Nanobody design against the biopolymer transporter ExbD

Bacterial ExbD target sequence: MPDGTRCDILTDTHAIEVDFADKWAEAIGQSLKYATQTGKKAGIVLKLKDRGDEKHLKRLREMARHYSMDIEIFLHRAS

Starting nanobody, numbered sequentially along the chain: EVQLVESGGGLVQAGGSLRLSCAASGFTFIIIDMTWYRQAPGKEREWVAAITIGGRTGYADSVKGRFTISRDNSKNTVYLQMNSLKPEDTAVYYCNVVDLSGYLYLSDYWGQGTQVTVSS

Backbone model:
Amino acid sequence: MPDGTRCDILTDTHAIEVDFADKWAEAIGQSLKYATQTGKKAGIVLKLKDRGDEKHLKRLREMARHYSMDIEIFLHRAS
Amino acid sequence: EVQLVESGGGLVQAGGSLRLSCAASGFTFIIIDMTWYRQAPGKEREWVAAITIGGRTGYADSVKGRFTISRDNSKNTVYLQMNSLKPEDTAVYYCNVVDLSGYLYLSDYWGQGTQVTVSS
């Protein structure tokens, strides 16, 4: 990254942050920062440990919708 | 296809230590997350510890301060250092790996498990 920080995953199209669901607010900031620095689409892989983490996903979606954040969310629920 | 090889389980006395390993191979693109779960007889599978590709870690409250998760990205191997073991830690420990494909699809894979038995 130009400022010396590291994006978790950089693809041809996305700059992606991987975080646990309870860190959703930090994930927003990091994903948007990486997207700005790279010119790529912001992405978050959000790790849900159990059903109790669903509230964090809801909060992420509500925040992103309310402020029109261009973030693609990739969900992982352990199968 | 992703293949997982778990090792390091065994029998140990309370207060002892074990180190579990899980080596991943055959992944399609990037292993983004490696997690240890455990299951004791008659109980539901319990999340224990996880480490992301970025190095962020998480621990269940029951193991904080005693267990340390780490990964060696050059070997695609995750380790679980288990110290101050208690009989309550007795379980089969399972490795779970999340693979992100080049088409940005997430898939997870499970190991066969390794038995940890802590005698009092």

All structures and effects described here are model predictions, and none has been checked by experiment.

Design 1 makes R56K+G58V in the binder's CDR2. R56 forms salt bridges with target D8, E17 and D19 and a hydrogen bond to the backbone of target V18, while G58 only grazes target F20. The model says the pair strengthens the interface, and it becomes the running best. K56 keeps those interactions and adds a hydrogen bond to target Q30, and V58 rests against target F20 and K49. Binder W47 also gains a hydrogen bond to target D50. Keeping the positive charge while adding nonpolar contact probably helps, though neither mutation is tried alone.

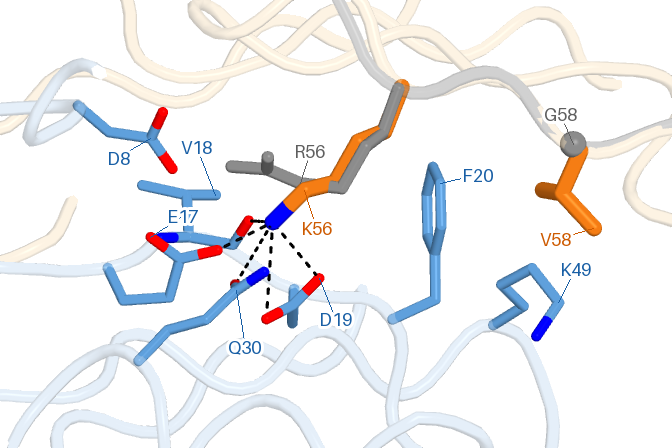
R56K+G58V near target D8, E17, D19, F20 and K49, with old side chains gray, new ones orange and target residues blue. Here and below, any dashes link polar atoms that lie close in one sampled model; a bond that most other predictions lack is treated as absent in the text.

Design 2 tries I53F+K56M in CDR2. I53 lightly brushes target D8, I9 and V18, and K56 pairs with the target's acidic cluster. The change seems to hurt predicted binding badly. The model cannot place this binder reliably, so its contacts are unknown. Methionine cannot form salt bridges, a likely cost, but the larger ring at 53 may contribute.

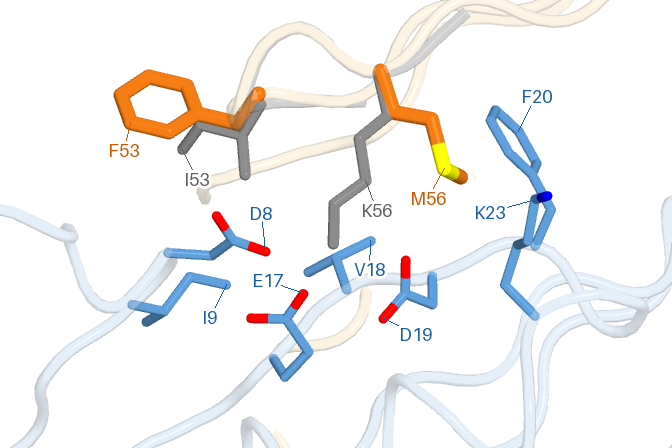
I53F+K56M overlaid on the earlier pose, near target D8, I9, E17 and D19.

Design 3 introduces F29Y+T57W. F29, in CDR1, has no consistent target contact, and T57, in CDR2, just reaches target F20. The binder bearing them is predicted to engage the target more tightly than the running best, and replaces it. Y29 stays off the target and W57 remains marginal, although binder W110 gains a hydrogen bond to the backbone of target S79. The mutated residues' own contacts do not explain the gain.

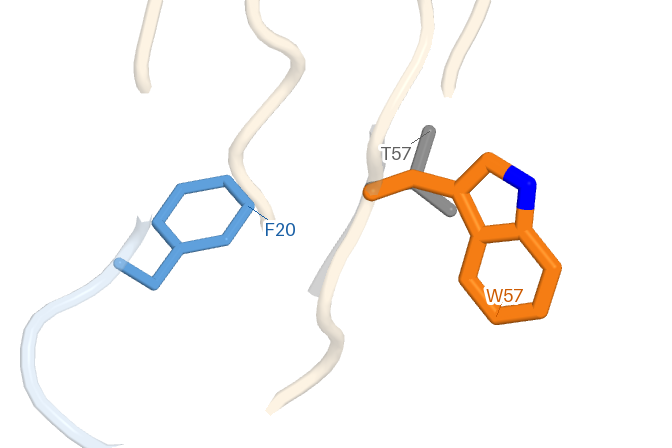
T57W beside target F20.

Design 4 makes I32Y+A50R. I32, in CDR1, lies against target I9 and V45, and A50, in CDR2, against target F20. Relative to the running best, the pair seems to strongly disfavor complex formation. No dependable complex is modelled. Both mutations put larger, more polar groups at nonpolar contacts, and arginine would bring positive charge near target K47 and K49. Either could be responsible.

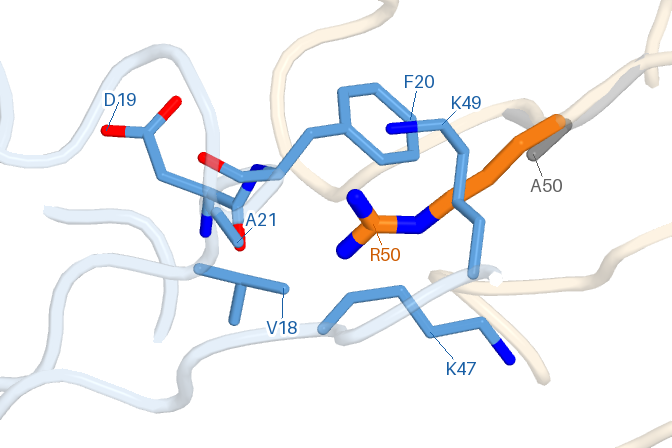
A50R overlaid on the earlier pose, near target F20, K47 and K49.

Design 5 pairs A50V+N96Y. A50 contacts target F20, while N96, in CDR3, skims target K47, H76 and A78. The model says these mutations greatly weaken the interface. V50 still meets F20, and Y96 lies against H76 and hydrogen-bonds to it. However, binder Y37 loses target A78 and binder W47 loses target D50. The added bulk may shift the framework's position, outweighing the new contacts.

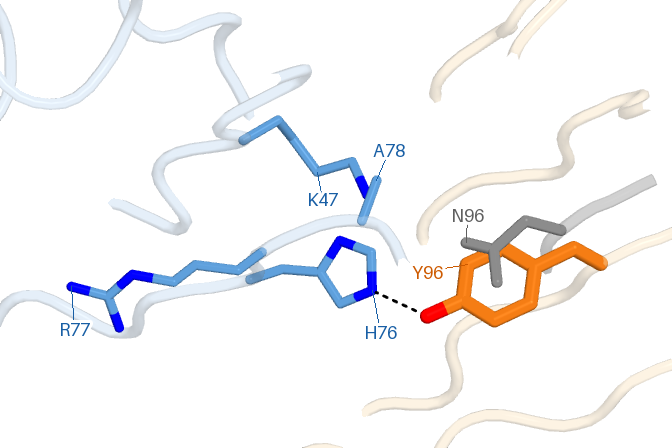
N96Y among target K47, H76, R77 and A78.

Design 6 makes V98G+Y105T in CDR3. V98 sits against target H76, and Y105 has no lasting target contact. The change seems to help predicted binding, and it becomes the running best. G98 hardly reaches H76, and T105 stays off the target. Binder D33 trades its salt bridge with target K47 for a hydrogen bond to H76, binder Y37 now hydrogen-bonds to K47, and binder L100 loosens from target I9. Removing the valine may make room for this polar arrangement, though Y105T could also matter.

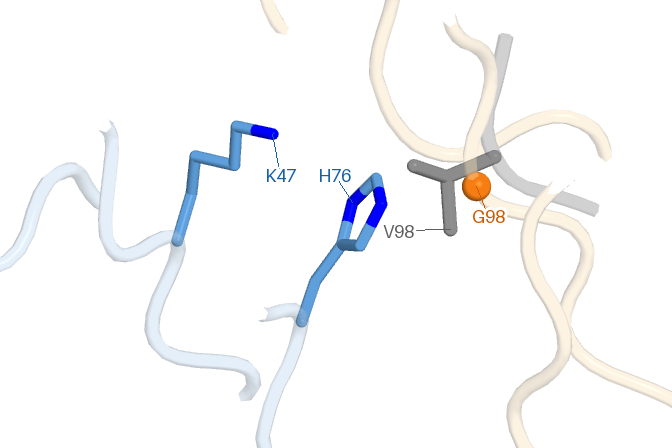
V98G near target K47 and H76.

Design 7 tries G98I+L100P in CDR3. G98 has only slight contact with target H76, as does L100 with target I9 and I16. The binder bearing them is predicted to engage the target far less tightly than the running best. Its placement is uncertain. Isoleucine may crowd H76, and proline may force the loop into an unsuitable shape.

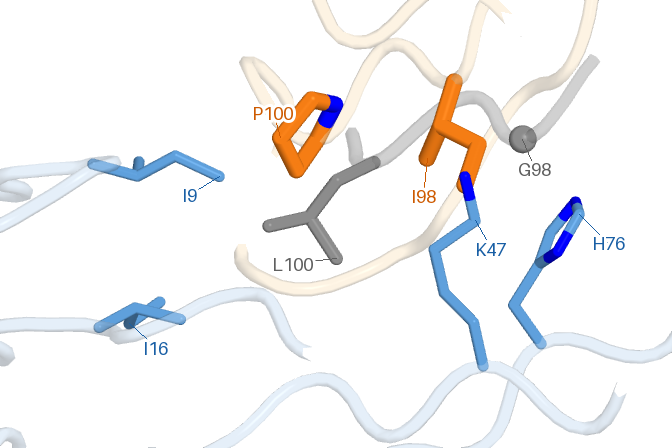
G98I+L100P overlaid on the earlier pose, near target I9, I16, K47 and H76.

Design 8 restores two starting residues with K56R+G98V. K56 binds target D8, E17 and D19 in the model, and G98 sits at the edge of target H76. Relative to the running best, the pair seems to disfavor complex formation heavily. R56 retains the salt bridges and V98 leans on H76 again. Binder D33 returns to target K47, and binder Y37 loses its hydrogen bond there. This fits a preference for the arrangement in design 6, but the contacts hardly explain so large a drop.

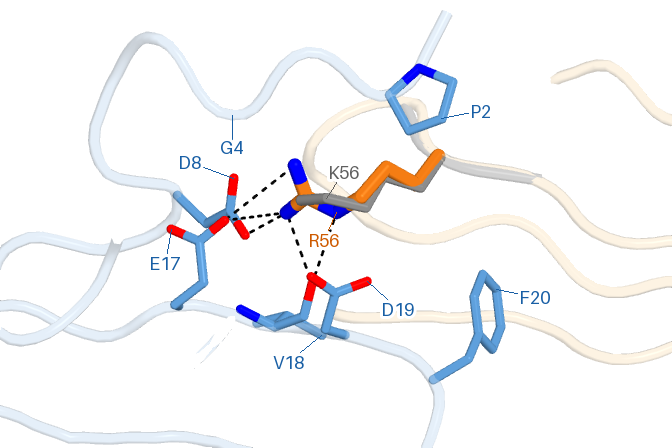
K56R near target D8, E17, V18 and D19.

Design 9 makes T35H+D108Y. T35, in CDR1, grazes target K47. D108, in CDR3, touches target H76 and hydrogen-bonds to both the side chain and backbone of target S79. The model says the pair sharply weakens the interface. It finds no convincing binding position. Tyrosine probably cannot reproduce aspartate's short hydrogen bonds, and histidine may crowd K47.

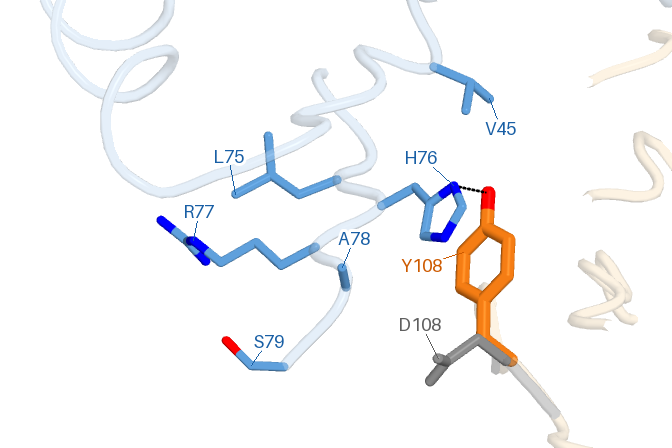
D108Y overlaid on the earlier pose, near target H76, A78 and S79.

Design 10 introduces L104S+L106H in CDR3. L104 covers target H14 and F74, and L106 covers target L75 and H76. The change seems to hurt predicted binding. S104 keeps only a glancing contact with L75, H106 has no consistent partner, and binder W110 loses its hydrogen bond to target S79. The polar replacements probably give up useful hydrophobic burial, although the drop is milder than in the preceding losses.

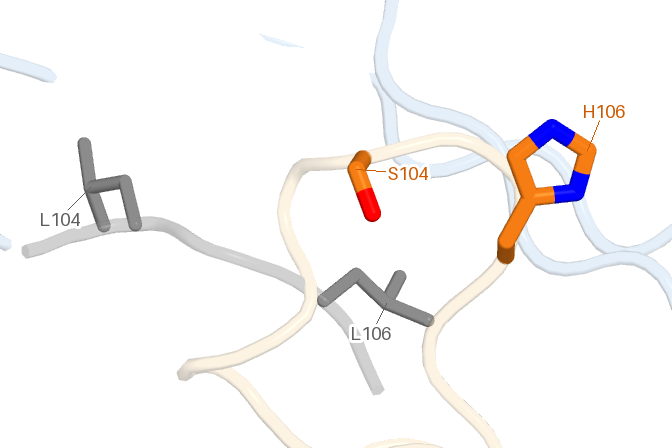
L104S+L106H with the old binder overlaid on the new pose and no target residue close enough to draw.

Design 11 combines V58W+D108H. V58 contacts target F20 and K49, and D108 hydrogen-bonds to target S79. The binder bearing them is predicted to engage the target much less tightly than the running best. W58 keeps both neighbors, whereas H108 touches only target H76. The bonds to S79 from binder positions 108 and 110 disappear, as does that from binder Y37 to target K47. Losing the hold on the target's C-terminus is a plausible cause, but tryptophan's bulk cannot be excluded.

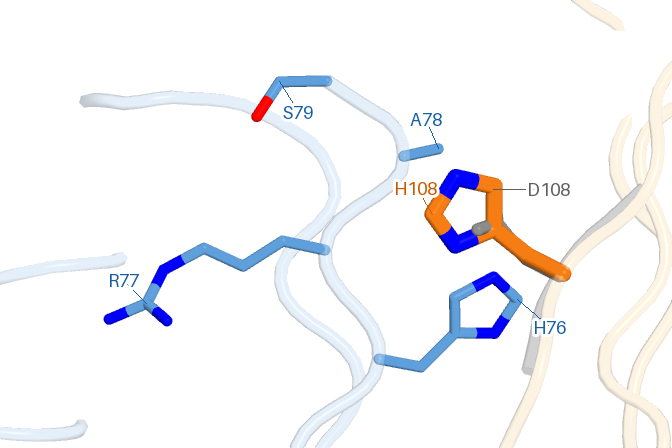
D108H near target H76, R77, A78 and S79.

Design 12 makes D33W+I53Y. D33, in CDR1, hydrogen-bonds to target H76, and I53 now rests on target V18. The model says these mutations substantially weaken the interface. W33 spreads across target V45, K47 and H76 without the hydrogen bond, and Y53 leaves V18 and only brushes target D8. Binder I32 loses target I9, while binder Y37 and N96 lose their bonds to K47 and H76. The large rings appear to disrupt more than they add.

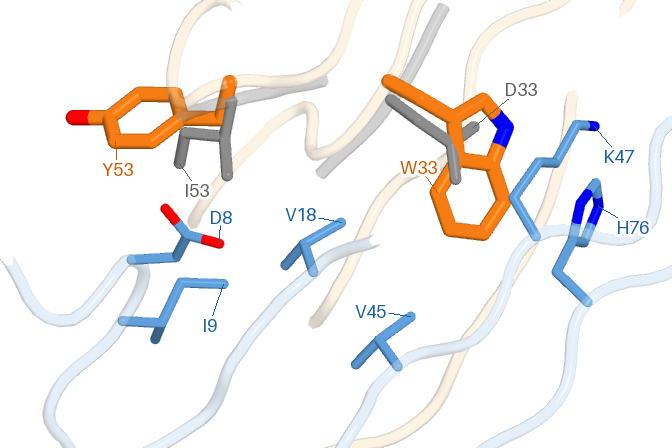
D33W+I53Y near target D8, V18, V45, K47 and H76.

Design 13 tries T35L+A50P. T35 lies just within reach of target K47, and A50 meets target F20. The change seems to hurt predicted binding severely. No trustworthy complex emerges. Proline may distort the binder strand carrying position 50, and leucine may be too large beside K47.

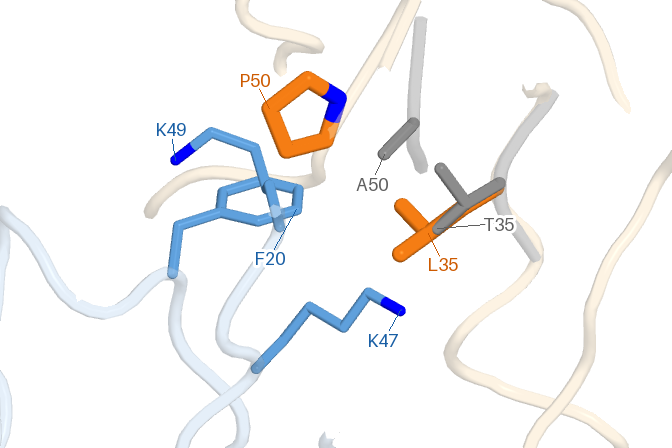
T35L+A50P overlaid on the earlier pose, near target F20, K47 and K49.

Design 14 introduces D33T+G54Y. D33 hydrogen-bonds to target H76, and G54, in CDR2, skims target D8. The binder bearing them is predicted to engage the target far more weakly than the running best. The model does not settle on a binding geometry. Threonine removes a negative charge near target H76 and K47, while tyrosine may strain a turn that suits glycine.

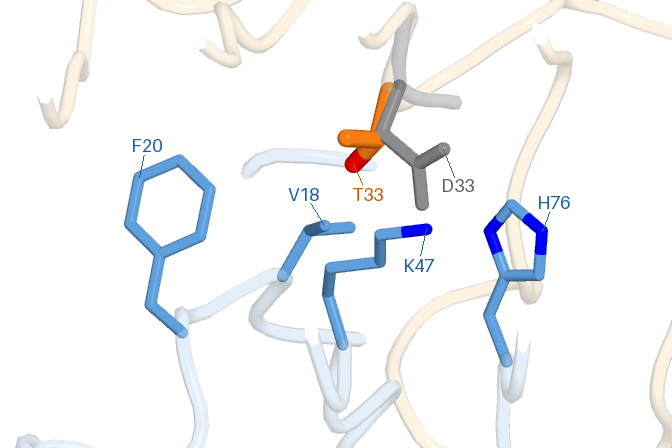
D33T overlaid on the earlier pose, near target K47 and H76.

Design 15 makes N96R+G98N. N96 hydrogen-bonds to target H76 and touches target A78, while G98 makes little contact with H76. Relative to the running best, the pair seems to strongly disfavor complex formation. Both new residues hydrogen-bond to H76, and R96 also reaches the backbone of target R77. Yet binder Y37 loses target K47 and A78, and binder D33 swings back to K47. Extra bulk here probably displaces a better arrangement, despite the new hydrogen bonds.

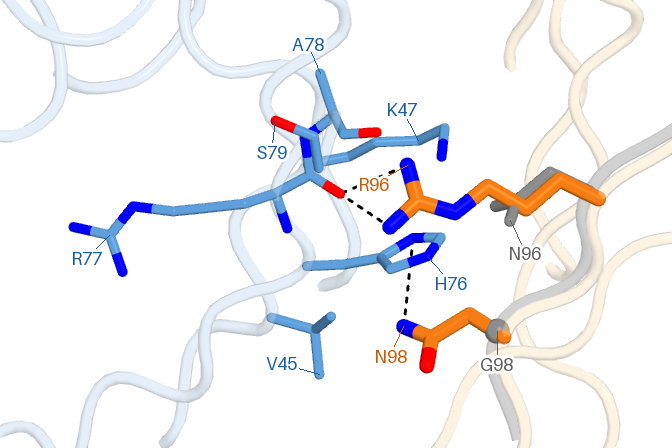
N96R+G98N near target K47, H76, R77 and A78.

Design 16 pairs N96T+D108G. N96 hydrogen-bonds to target H76, and D108 to target S79. The model says the pair greatly weakens the interface. The binder has no reliable placement. Glycine removes the side chain that holds S79, and threonine may not reach H76 as asparagine does, so both anchors could be lost together.

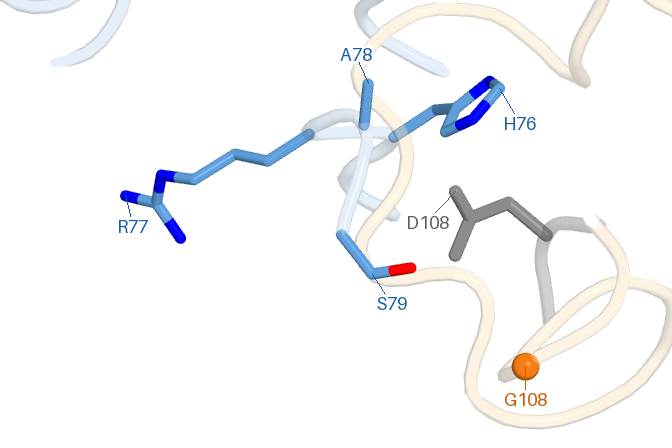
D108G overlaid on the earlier pose, near target H76, A78 and S79.

Design 6 is the best overall, carrying F29Y+R56K+T57W+G58V+V98G+Y105T. It is predicted to bind far better than the starting nanobody, with a confidently modelled interface.

Final sequence: EVQLVESGGGLVQAGGSLRLSCAASGFTYIIIDMTWYRQAPGKEREWVAAITIGGKWVYADSVKGRFTISRDNSKNTVYLQMNSLKPEDTAVYYCNVGDLSGYLTLSDYWGQGTQVTVSS

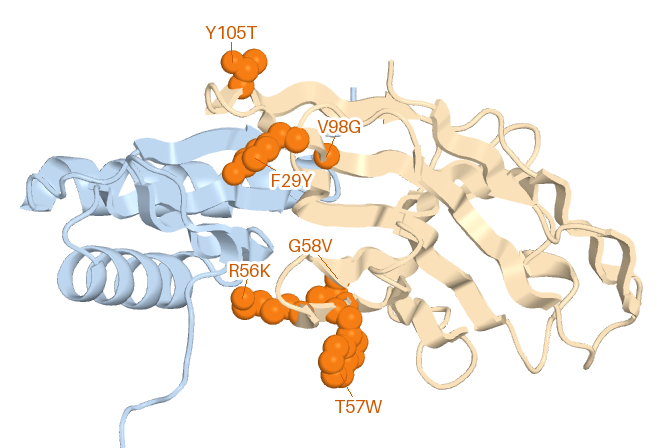
The final complex, with the target pale blue, the binder pale orange and side chains that differ from the start shown as orange spheres.

Because the mutations come in pairs, the preferences at individual positions remain inferences. The predictions favor a positive residue at binder position 56, lysine in the best design, facing target D8, E17 and D19. They favor compact side chains over the target's nonpolar patches: binder A50, T52, I53 and V58 around target V18 and F20, and binder I32 against target I9 and V45. Binder L104 and L106 supply hydrophobic cover for target H14, F74, L75 and H76.

Toward the target's C-terminus, the predictions favor short polar groups: binder D33 and N96 bonding to target H76, with glycine at 98 leaving room, and binder D108 holding target S79. The framework contributes too, with binder Y37 at target K47, binder W47 at target K49 and D50, and binder W110 at target A78 and S79.

The predictions argue against adding bulk at binder positions 33, 35, 50, 53, 96 and 98, removing the charge at 33, 56 or 108, making both CDR3 leucines at 104 and 106 polar, or placing proline at 50 or 100. Around target H76, they favor keeping the existing hydrogen-bond network over adding contacts that displace it.